Scientist: The target is a BTB domain-containing protein from commelinids.

Target sequence: MAGTEGSTTEGAEKDLEFSRGGEGPSFEFAFNSQNFSDRLLRIEVVAGEDFAGRFLPDSARHCKEKVLRVKTIHINSAILAVRSPFFLKLFSNGMKESDQTHPTLRIADSDENALMELLNFIYSGKLTTAEPSLLLDILMAADKFEVVSCMRHCCQLLTSLPWTTESALLCLDHPCTMSMAAEVQLLISAAKDFLVNKYKDYNNLRKEVTNISLAGIKAILSSTDIHVECEDYLFLLLLNWARVRYPDLEERREILNSHLLPLLRFSHMTYKTLQEILACTANDIDHEQVTKCINGVLLCKAYPAHKPGALAACAPSCQQFAERDYKYRHLKVVAFDQPCPQVRASFLGQDVARPIRGSLTVLASCYISIWS

Starting binder: MSKEEKEFIKKYMPEFKKVFKEMGKELKKRGKTPFQATPKEIFEMLKKRKVNFLKFALFVRLLS

Here is the predicted structure of the unmutated complex.
Amino acid sequence: MAGTEGSTTEGAEKDLEFSRGGEGPSFEFAFNSQNFSDRLLRIEVVAGEDFAGRFLPDSARHCKEKVLRVKTIHINSAILAVRSPFFLKLFSNGMKESDQTHPTLRIADSDENALMELLNFIYSGKLTTAEPSLLLDILMAADKFEVVSCMRHCCQLLTSLPWTTESALLCLDHPCTMSMAAEVQLLISAAKDFLVNKYKDYNNLRKEVTNISLAGIKAILSSTDIHVECEDYLFLLLLNWARVRYPDLEERREILNSHLLPLLRFSHMTYKTLQEILACTANDIDHEQVTKCINGVLLCKAYPAHKPGALAACAPSCQQFAERDYKYRHLKVVAFDQPCPQVRASFLGQDVARPIRGSLTVLASCYISIWS
Amino acid sequence: MSKEEKEFIKKYMPEFKKVFKEMGKELKKRGKTPFQATPKEIFEMLKKRKVNFLKFALFVRLLS
Repeated sequence: MAGTEGSTTEGAEKDLEFSRGGEGPSFEFAFNSQNFSDRLLRIEVVAGEDFAGRFLPDSARHCKEKVLRVKTIHINSAILAVRSPFFLKLFSNGMKESDQTHPTLRIADSDENALMELLNFIYSGKLTTAEPSLLLDILMAADKFEVVSCMRHCCQLLTSLPWTTESALLCLDHPCTMSMAAEVQLLISAAKDFLVNKYKDYNNLRKEVTNISLAGIKAILSSTDIHVECEDYLFLLLLNWARVRYPDLEERREILNSHLLPLLRFSHMTYKTLQEILACTANDIDHEQVTKCINGVLLCKAYPAHKPGALAACAPSCQQFAERDYKYRHLKVVAFDQPCPQVRASFLGQDVARPIRGSLTVLASCYISIWS
Repeated sequence: MSKEEKEFIKKYMPEFKKVFKEMGKELKKRGKTPFQATPKEIFEMLKKRKVNFLKFALFVRLLS
């Protein structure tokens, strides 16, 4: 059963879920506090690749050499290590404590805000921003530094904000799409669903197509929710879109013929439109491929007793035989892990089958109780 | 549990038993049970006793 976006039946429960970002108690009191820190984190901002694998504009691809600036932050190694396996490894080599009291991180300039938000989240369980571009950067930082609760929180925030074409495209065009994390996959699906719902009407698509990226166009065209009456117009729309966005002929041919034209459903076009496509002399389409697909469609229409699977095998480069599903579509709901369970530990004889993921200080209280 | 983890626990058990016992005495003087201690109070007590924060975190996690 699909959930409704912005459902009013769960408004109050959503607010409660967002108020509990992060795991366990807040250590906000210790953030960048000399009194509660045992190390000084040295952050060297360098020219180079950011957490998402992107390079700065105008930067040469020379690398890791020039430090643009240095930032230092007081950190508590216990808090970071418990909440980030990355920092645990950074501070220790196996079970041997590192003597390094000034660990160093090198980051791209564009990563500084994301790293600072991530560090704040590790301590407090909160982020100080709802800006989609920064949330995606924080998501990549959380992935790099292995802070799963922050990844989950970023995805929840992004999904809870009102979608726009711009925010959906930010998600679809972001390197986070390569992540295998379930939370990120749900986020990407939500962004795609928004674009599909908004642009299933051709009037909306026609007006805004120049602002839609390749990933956005592919998401819209891959959906079975496109209104059938729009199929006649999509061929010319895609040609014009590609000519504006890919002026180089060879690149445009690859994009059109390999990625976009196979998504068109020629079986839903009128004969007039099919004839116009066959008569087209554009130098950026693969006329042999398009003609083969259209002939397959015409054959299927002429001989309706043919099994669709057999005809699809005769024209395998087109999805014109995959019918659009105009029925209701729902999202698969992925259950998230529950918040940290309450600790019920006895020290030496730990209760059988108890779920223990207690916070650092709750466990400490348990051991104080046992040993005192 | 790995061989290294078992050796770590064995090495630091006497130290942390003493530390936790002393923290319990401190809390009792304040009229608090161990579960009434705030995260801030726990780190104050650890700092006062010059406990290595990373070793503390590792010990508590492994022992649990």

Colleague: Every structure and binding outcome here is computed, and none is measured.

Scientist: The first round is N52Y+F53D. Binder N52 hydrogen-bonds to target E97, while F53 rests against target D38 and N76. Is the variant a stronger binder?

Colleague: No, it is predicted to be far weaker, with no reliable pose. Aspartate may repel D38, and tyrosine may forfeit the hydrogen bond. The starting binder remains the working design.

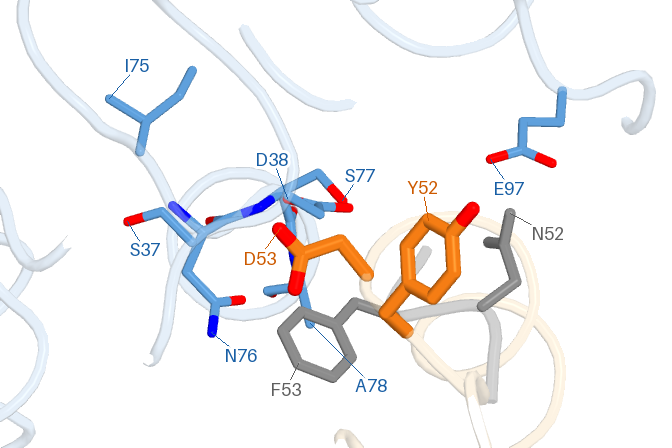
N52Y+F53D near target D38, N76 and E97, with old side chains gray, new ones orange and target residues blue. These views use one predicted model apiece and draw its polar contacts as dashes; only those that persist from model to model count as bonds in the text.

Scientist: Next is F53L+V60I. V60, in the binder's third helix, touches target L360, L363 and Y367. How does this pair change affinity?

Colleague: The prediction lowers it sharply and leaves the pose uncertain, so neither edit stays. Both preserve hydrophobic character, though leucine lacks the flat ring that may suit position 53.

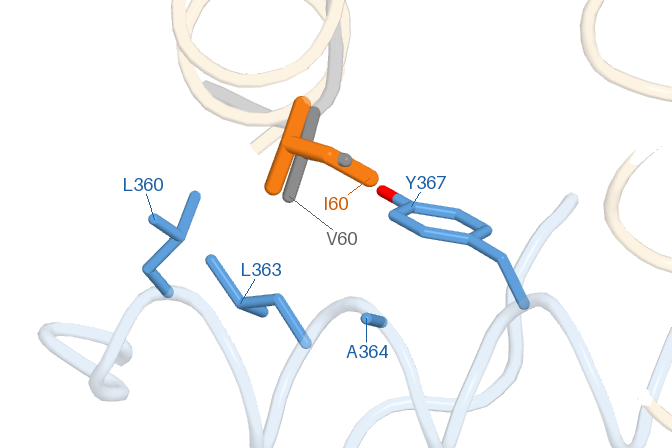
V60I beside target L360, L363 and Y367.

Scientist: Binder F8 touches target M95, and F43 nestles among target F27, F36, N76, A78, I79 and T361. Would F8E+F43M make binding worse or better?

Colleague: Much worse in the model, which cannot place it confidently, so we drop it. Glutamate puts charge against a greasy methionine, and flexible M43 may fill its site less well than a ring.

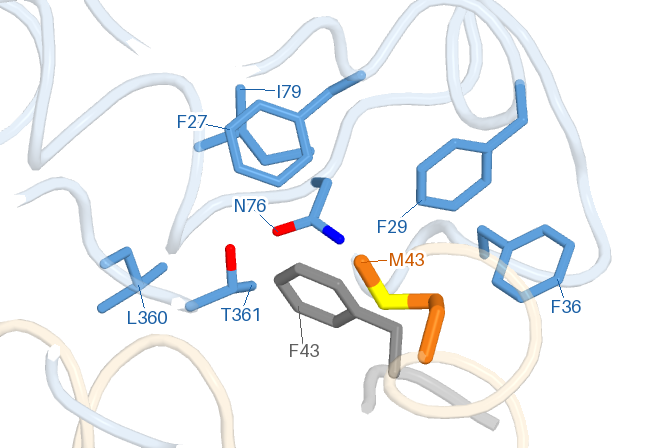
F43M among target F27, F36, N76 and I79.

Scientist: Binder L54 meets target S77 and F91. Characterise the outcome of L54F+V60I.

Colleague: Predicted binding improves, and this becomes the working design. The pose shifts: F54 adds target A81, L88 and E97, while I60 contacts L363, C366, I370 and W371. Binder A57 gains target W371 as K17 and F20 lose it. The larger side chains may pack more fully. Since V60I is tolerated here, F53L looks the likelier cause of the second round's loss.

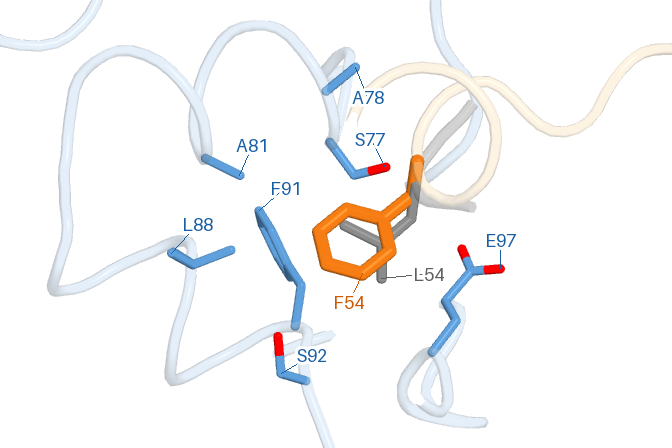
L54F near target S77, A81, L88 and F91.

Scientist: Binder M23 now touches target C366. A57 lies against target A78 and W371, with a backbone hydrogen bond to the latter. True or false: M23Y+A57R binds about as well as the working design?

Colleague: False; it is expected to bind far worse, has no dependable pose and is set aside. Arginine may not fit where alanine sits, though tyrosine's bulk could also matter.

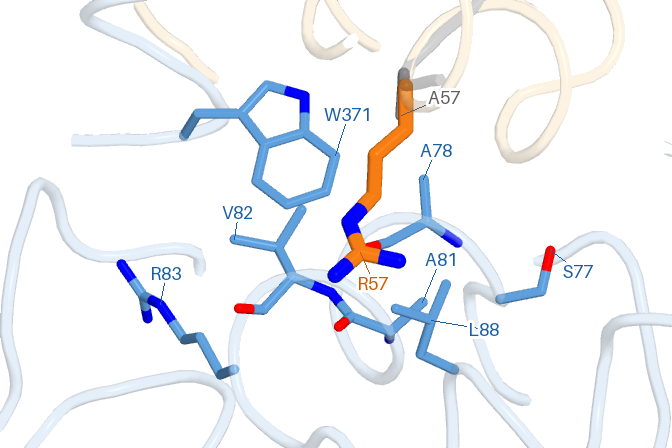
A57R near target A78, V82 and W371.

Scientist: Binder E4 grazes target M95, and K40 lies on target F29 and F36. Does E4F+K40L make a better or a worse binder?

Colleague: A far worse one by prediction, with no clear placement, so it is discarded. The contacts don't explain this, since hydrophobic replacements would seem to suit those neighbours.

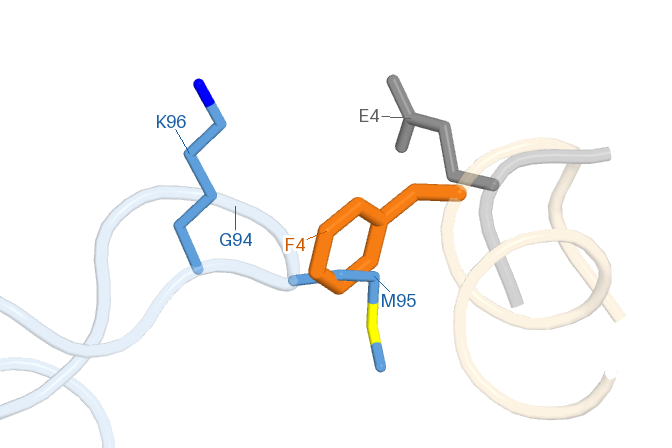
E4F beside target G94, M95 and K96.

Scientist: Binder F54 spans target S77, A81, L88, F91 and E97, and L63 touches target V352. Is F54L+L63A stronger than the working design?

Colleague: Yes, it is predicted to be stronger, and it becomes the working design. L54 retains S77, F91 and E97, A63 just brushes target L363, and binder M23 gains target V362. A smaller residue at 63 may let the helix settle, though the edits aren't separated. The ring at 54 appears dispensable.

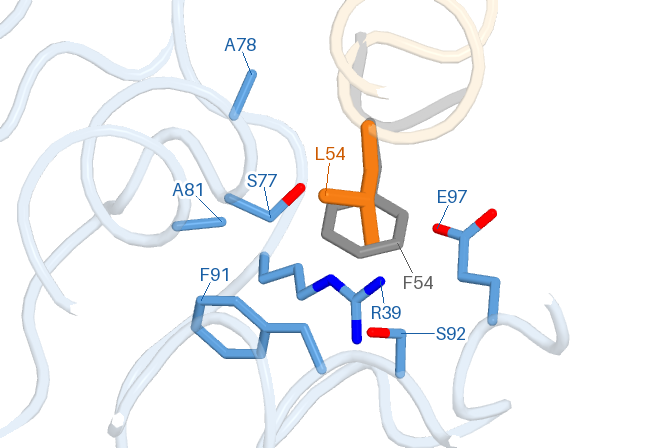
F54L near target S77, F91 and E97.

Scientist: Binder I42 sits against target C366, and the terminal S64 against target Y367. What does I42N+S64W do to affinity?

Colleague: Computed affinity falls steeply and no trustworthy pose emerges, so we keep neither. Asparagine may spoil a hydrophobic contact, or tryptophan may crowd the helix end.

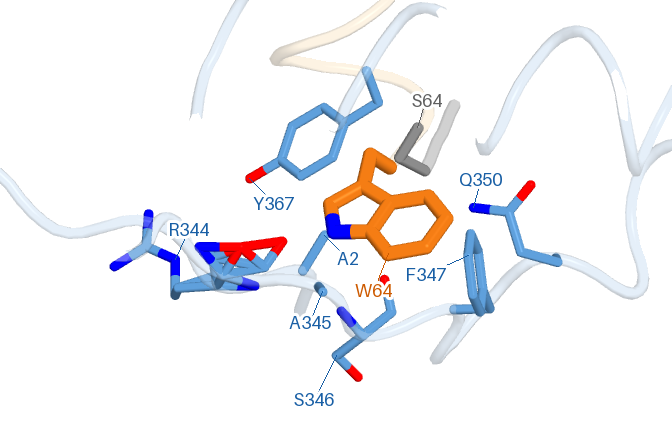
S64W near target R344, F347 and Y367.

Scientist: With binder A63 brushing target L363 and S64 on Y367, would A63L+S64N be worse or better?

Colleague: Much worse, the model says, so the working design stands. The pose moves. L63 contacts target Y367 and forms a backbone hydrogen bond to it, while N64 meets L363. Binder M13 and K17 reach target W371, but F20 trades S359, V362 and L363 for Y367. Several of these contacts echo the starting pose, suggesting that leucine favors that arrangement, though S64N may contribute.

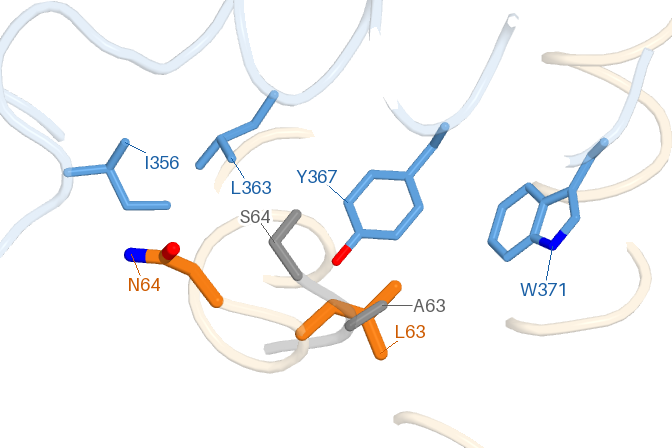
A63L+S64N near target L363, Y367 and W371, with the old binder laid onto the new pose.

Scientist: Binder E4 touches target M95, and R61 lies along target Y367 and W371. How would you characterise E4D+R61L?

Colleague: Predicted binding is severely impaired and the pose is unresolved, so it goes no further. Arginine can lay its charged, flat tip against aromatic rings, which leucine cannot mimic. The shorter aspartate might also lose M95.

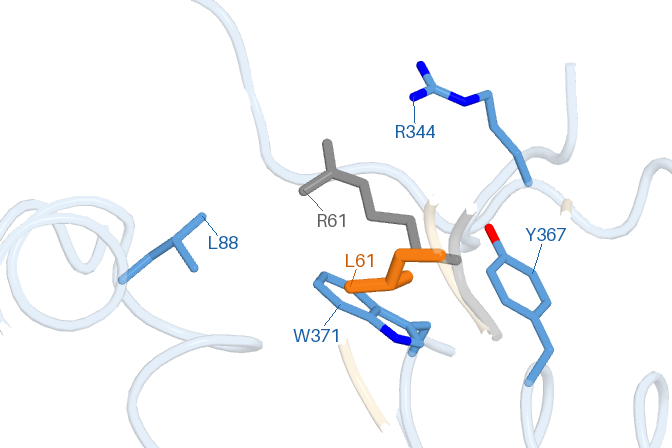
R61L beside target Y367 and W371.

Scientist: Binder M23 contacts target V362, and E44 contacts target F36. True or false: M23D+E44V binds about equally to the working design?

Colleague: False; modelled binding is far poorer, without a credible pose, and we leave it. Aspartate would bring charge to a nonpolar contact, and valine is less favorable in a helix than glutamate.

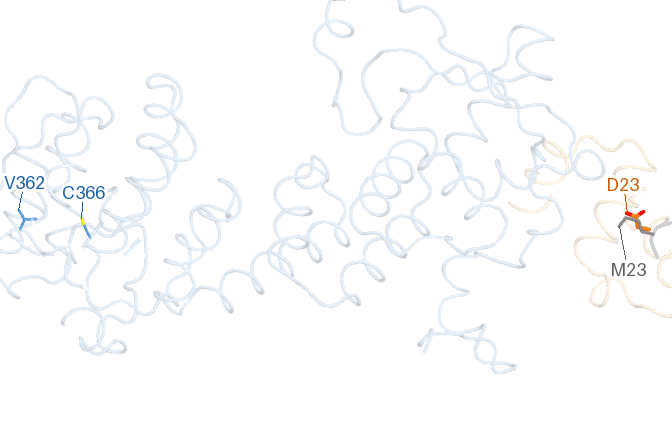
M23D beside target V362 and C366.

Scientist: Binder K40 still rests on target F29 and F36, and F53 on D38 and N76. Is K40E+F53Y a better or a worse binder?

Colleague: Far worse, as predicted, with no firm pose, so nothing changes. Glutamate's negative charge suits aromatic faces poorly, and tyrosine's hydroxyl may lack room. Every replacement tried at 40 or 53 accompanies a loss, though always with a partner edit.

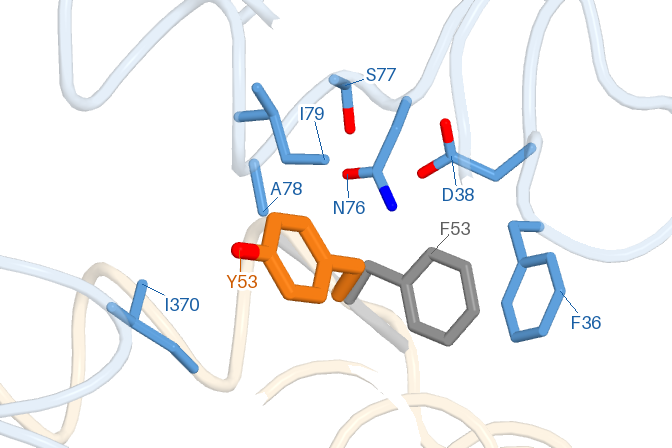
F53Y near target D38, N76 and A78.

Scientist: Binder F43 now touches target F27, F36, N76, A78, I79 and I370, while K55 only skims target E97. Does F43M+K55I bind more strongly?

Colleague: No, it is expected to be much weaker, lacks a convincing pose and is dropped. Two losses with different partners cast suspicion on F43M, although K55I also removes a positive charge near E97.

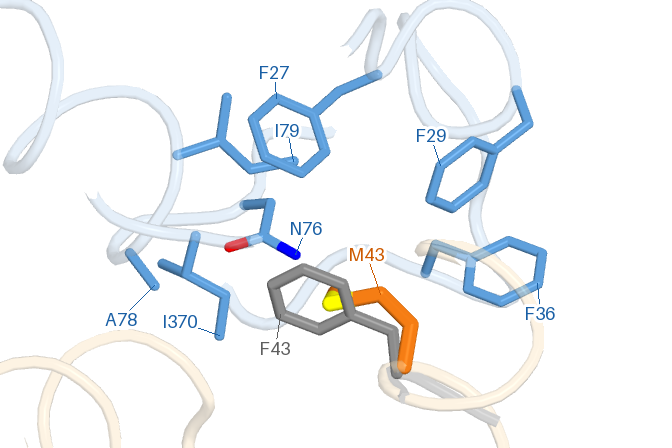
F43M among target F27, F36, I79 and I370.

Scientist: Binder I42 leans on target C366, and N52 keeps its hydrogen bond to target E97. How does I42M+N52H affect affinity?

Colleague: It lowers predicted affinity greatly and leaves the placement in doubt, so it isn't kept. Histidine, like tyrosine earlier, may not reproduce asparagine's bonding geometry. Position 42 may also prefer isoleucine's branched shape.

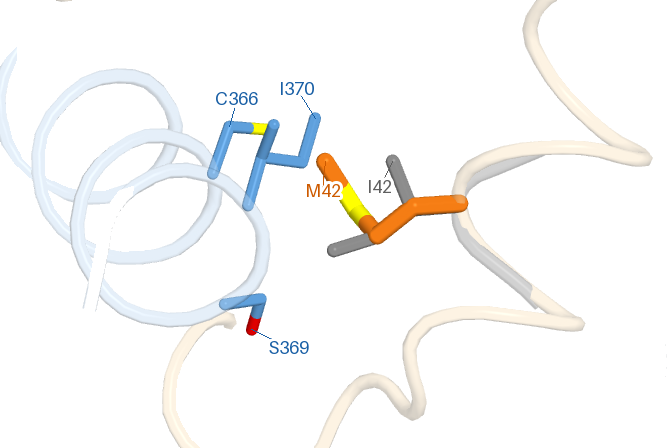
I42M near target C366, S369 and I370.

Scientist: Binder K17 lightly touches target S359, and P39 sits against target P25, F27 and F29. Would K17E+P39E make binding worse or better?

Colleague: Far worse by prediction, again with no secure pose, so the working design stays. Proline's ring fits well against aromatics, and glutamate would put charge into that nonpolar patch. K17E's share is unknown.

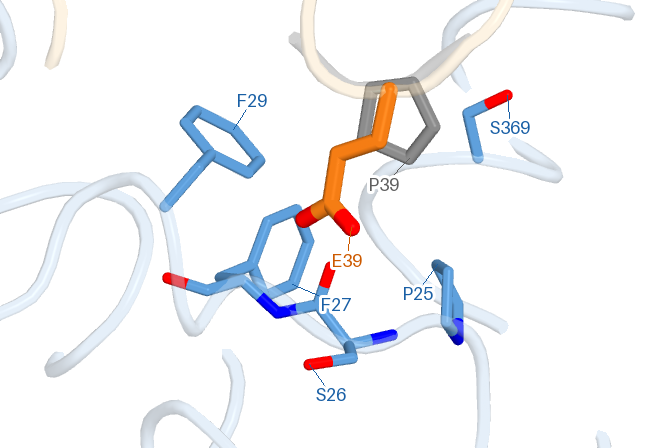
P39E beside target P25, F27 and F29.

Scientist: Which design is best overall?

Colleague: The one from round seven. It differs from the start only by V60I+L63A, and is predicted to bind far better, with a confidently modelled interface.

Final binder: MSKEEKEFIKKYMPEFKKVFKEMGKELKKRGKTPFQATPKEIFEMLKKRKVNFLKFALFIRLAS

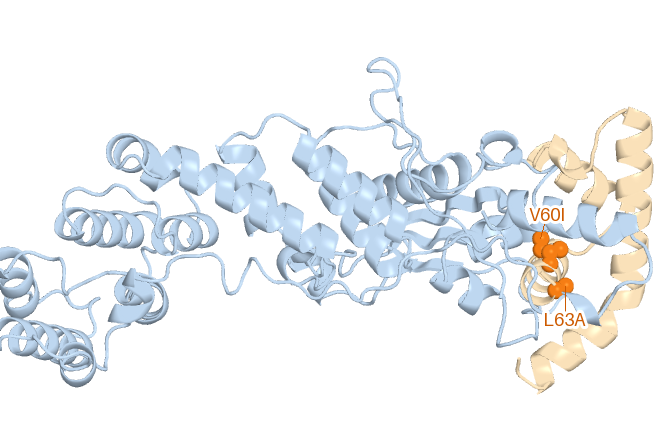
The final complex, with the target pale blue, the binder pale orange and side chains that differ from the start as orange spheres.

Scientist: What does this target want from a binder?

Colleague: The predictions favor a largely hydrophobic face. Binder P39 and F43 cover the patch around target F27, F29 and F36, with K40 alongside. Binder F20, M23, F35, I42, F56 and I60 engage the target helix spanning S359 to W371, whose Y367 and W371 also meet binder R61. Binder F8 and L62 cover target M95, and L54 meets F91. The hydrogen bonds from binder K47 to target N35 and from N52 to E97 look worth preserving.

They also favor phenylalanine at binder positions 43 and 53, isoleucine at 60, and small residues at 57, 63 and 64. They disfavor acids at nonpolar contacts or beside target D38, and extra bulk at the binder's C-terminus. Because all edits come in pairs, each single-position preference remains an inference.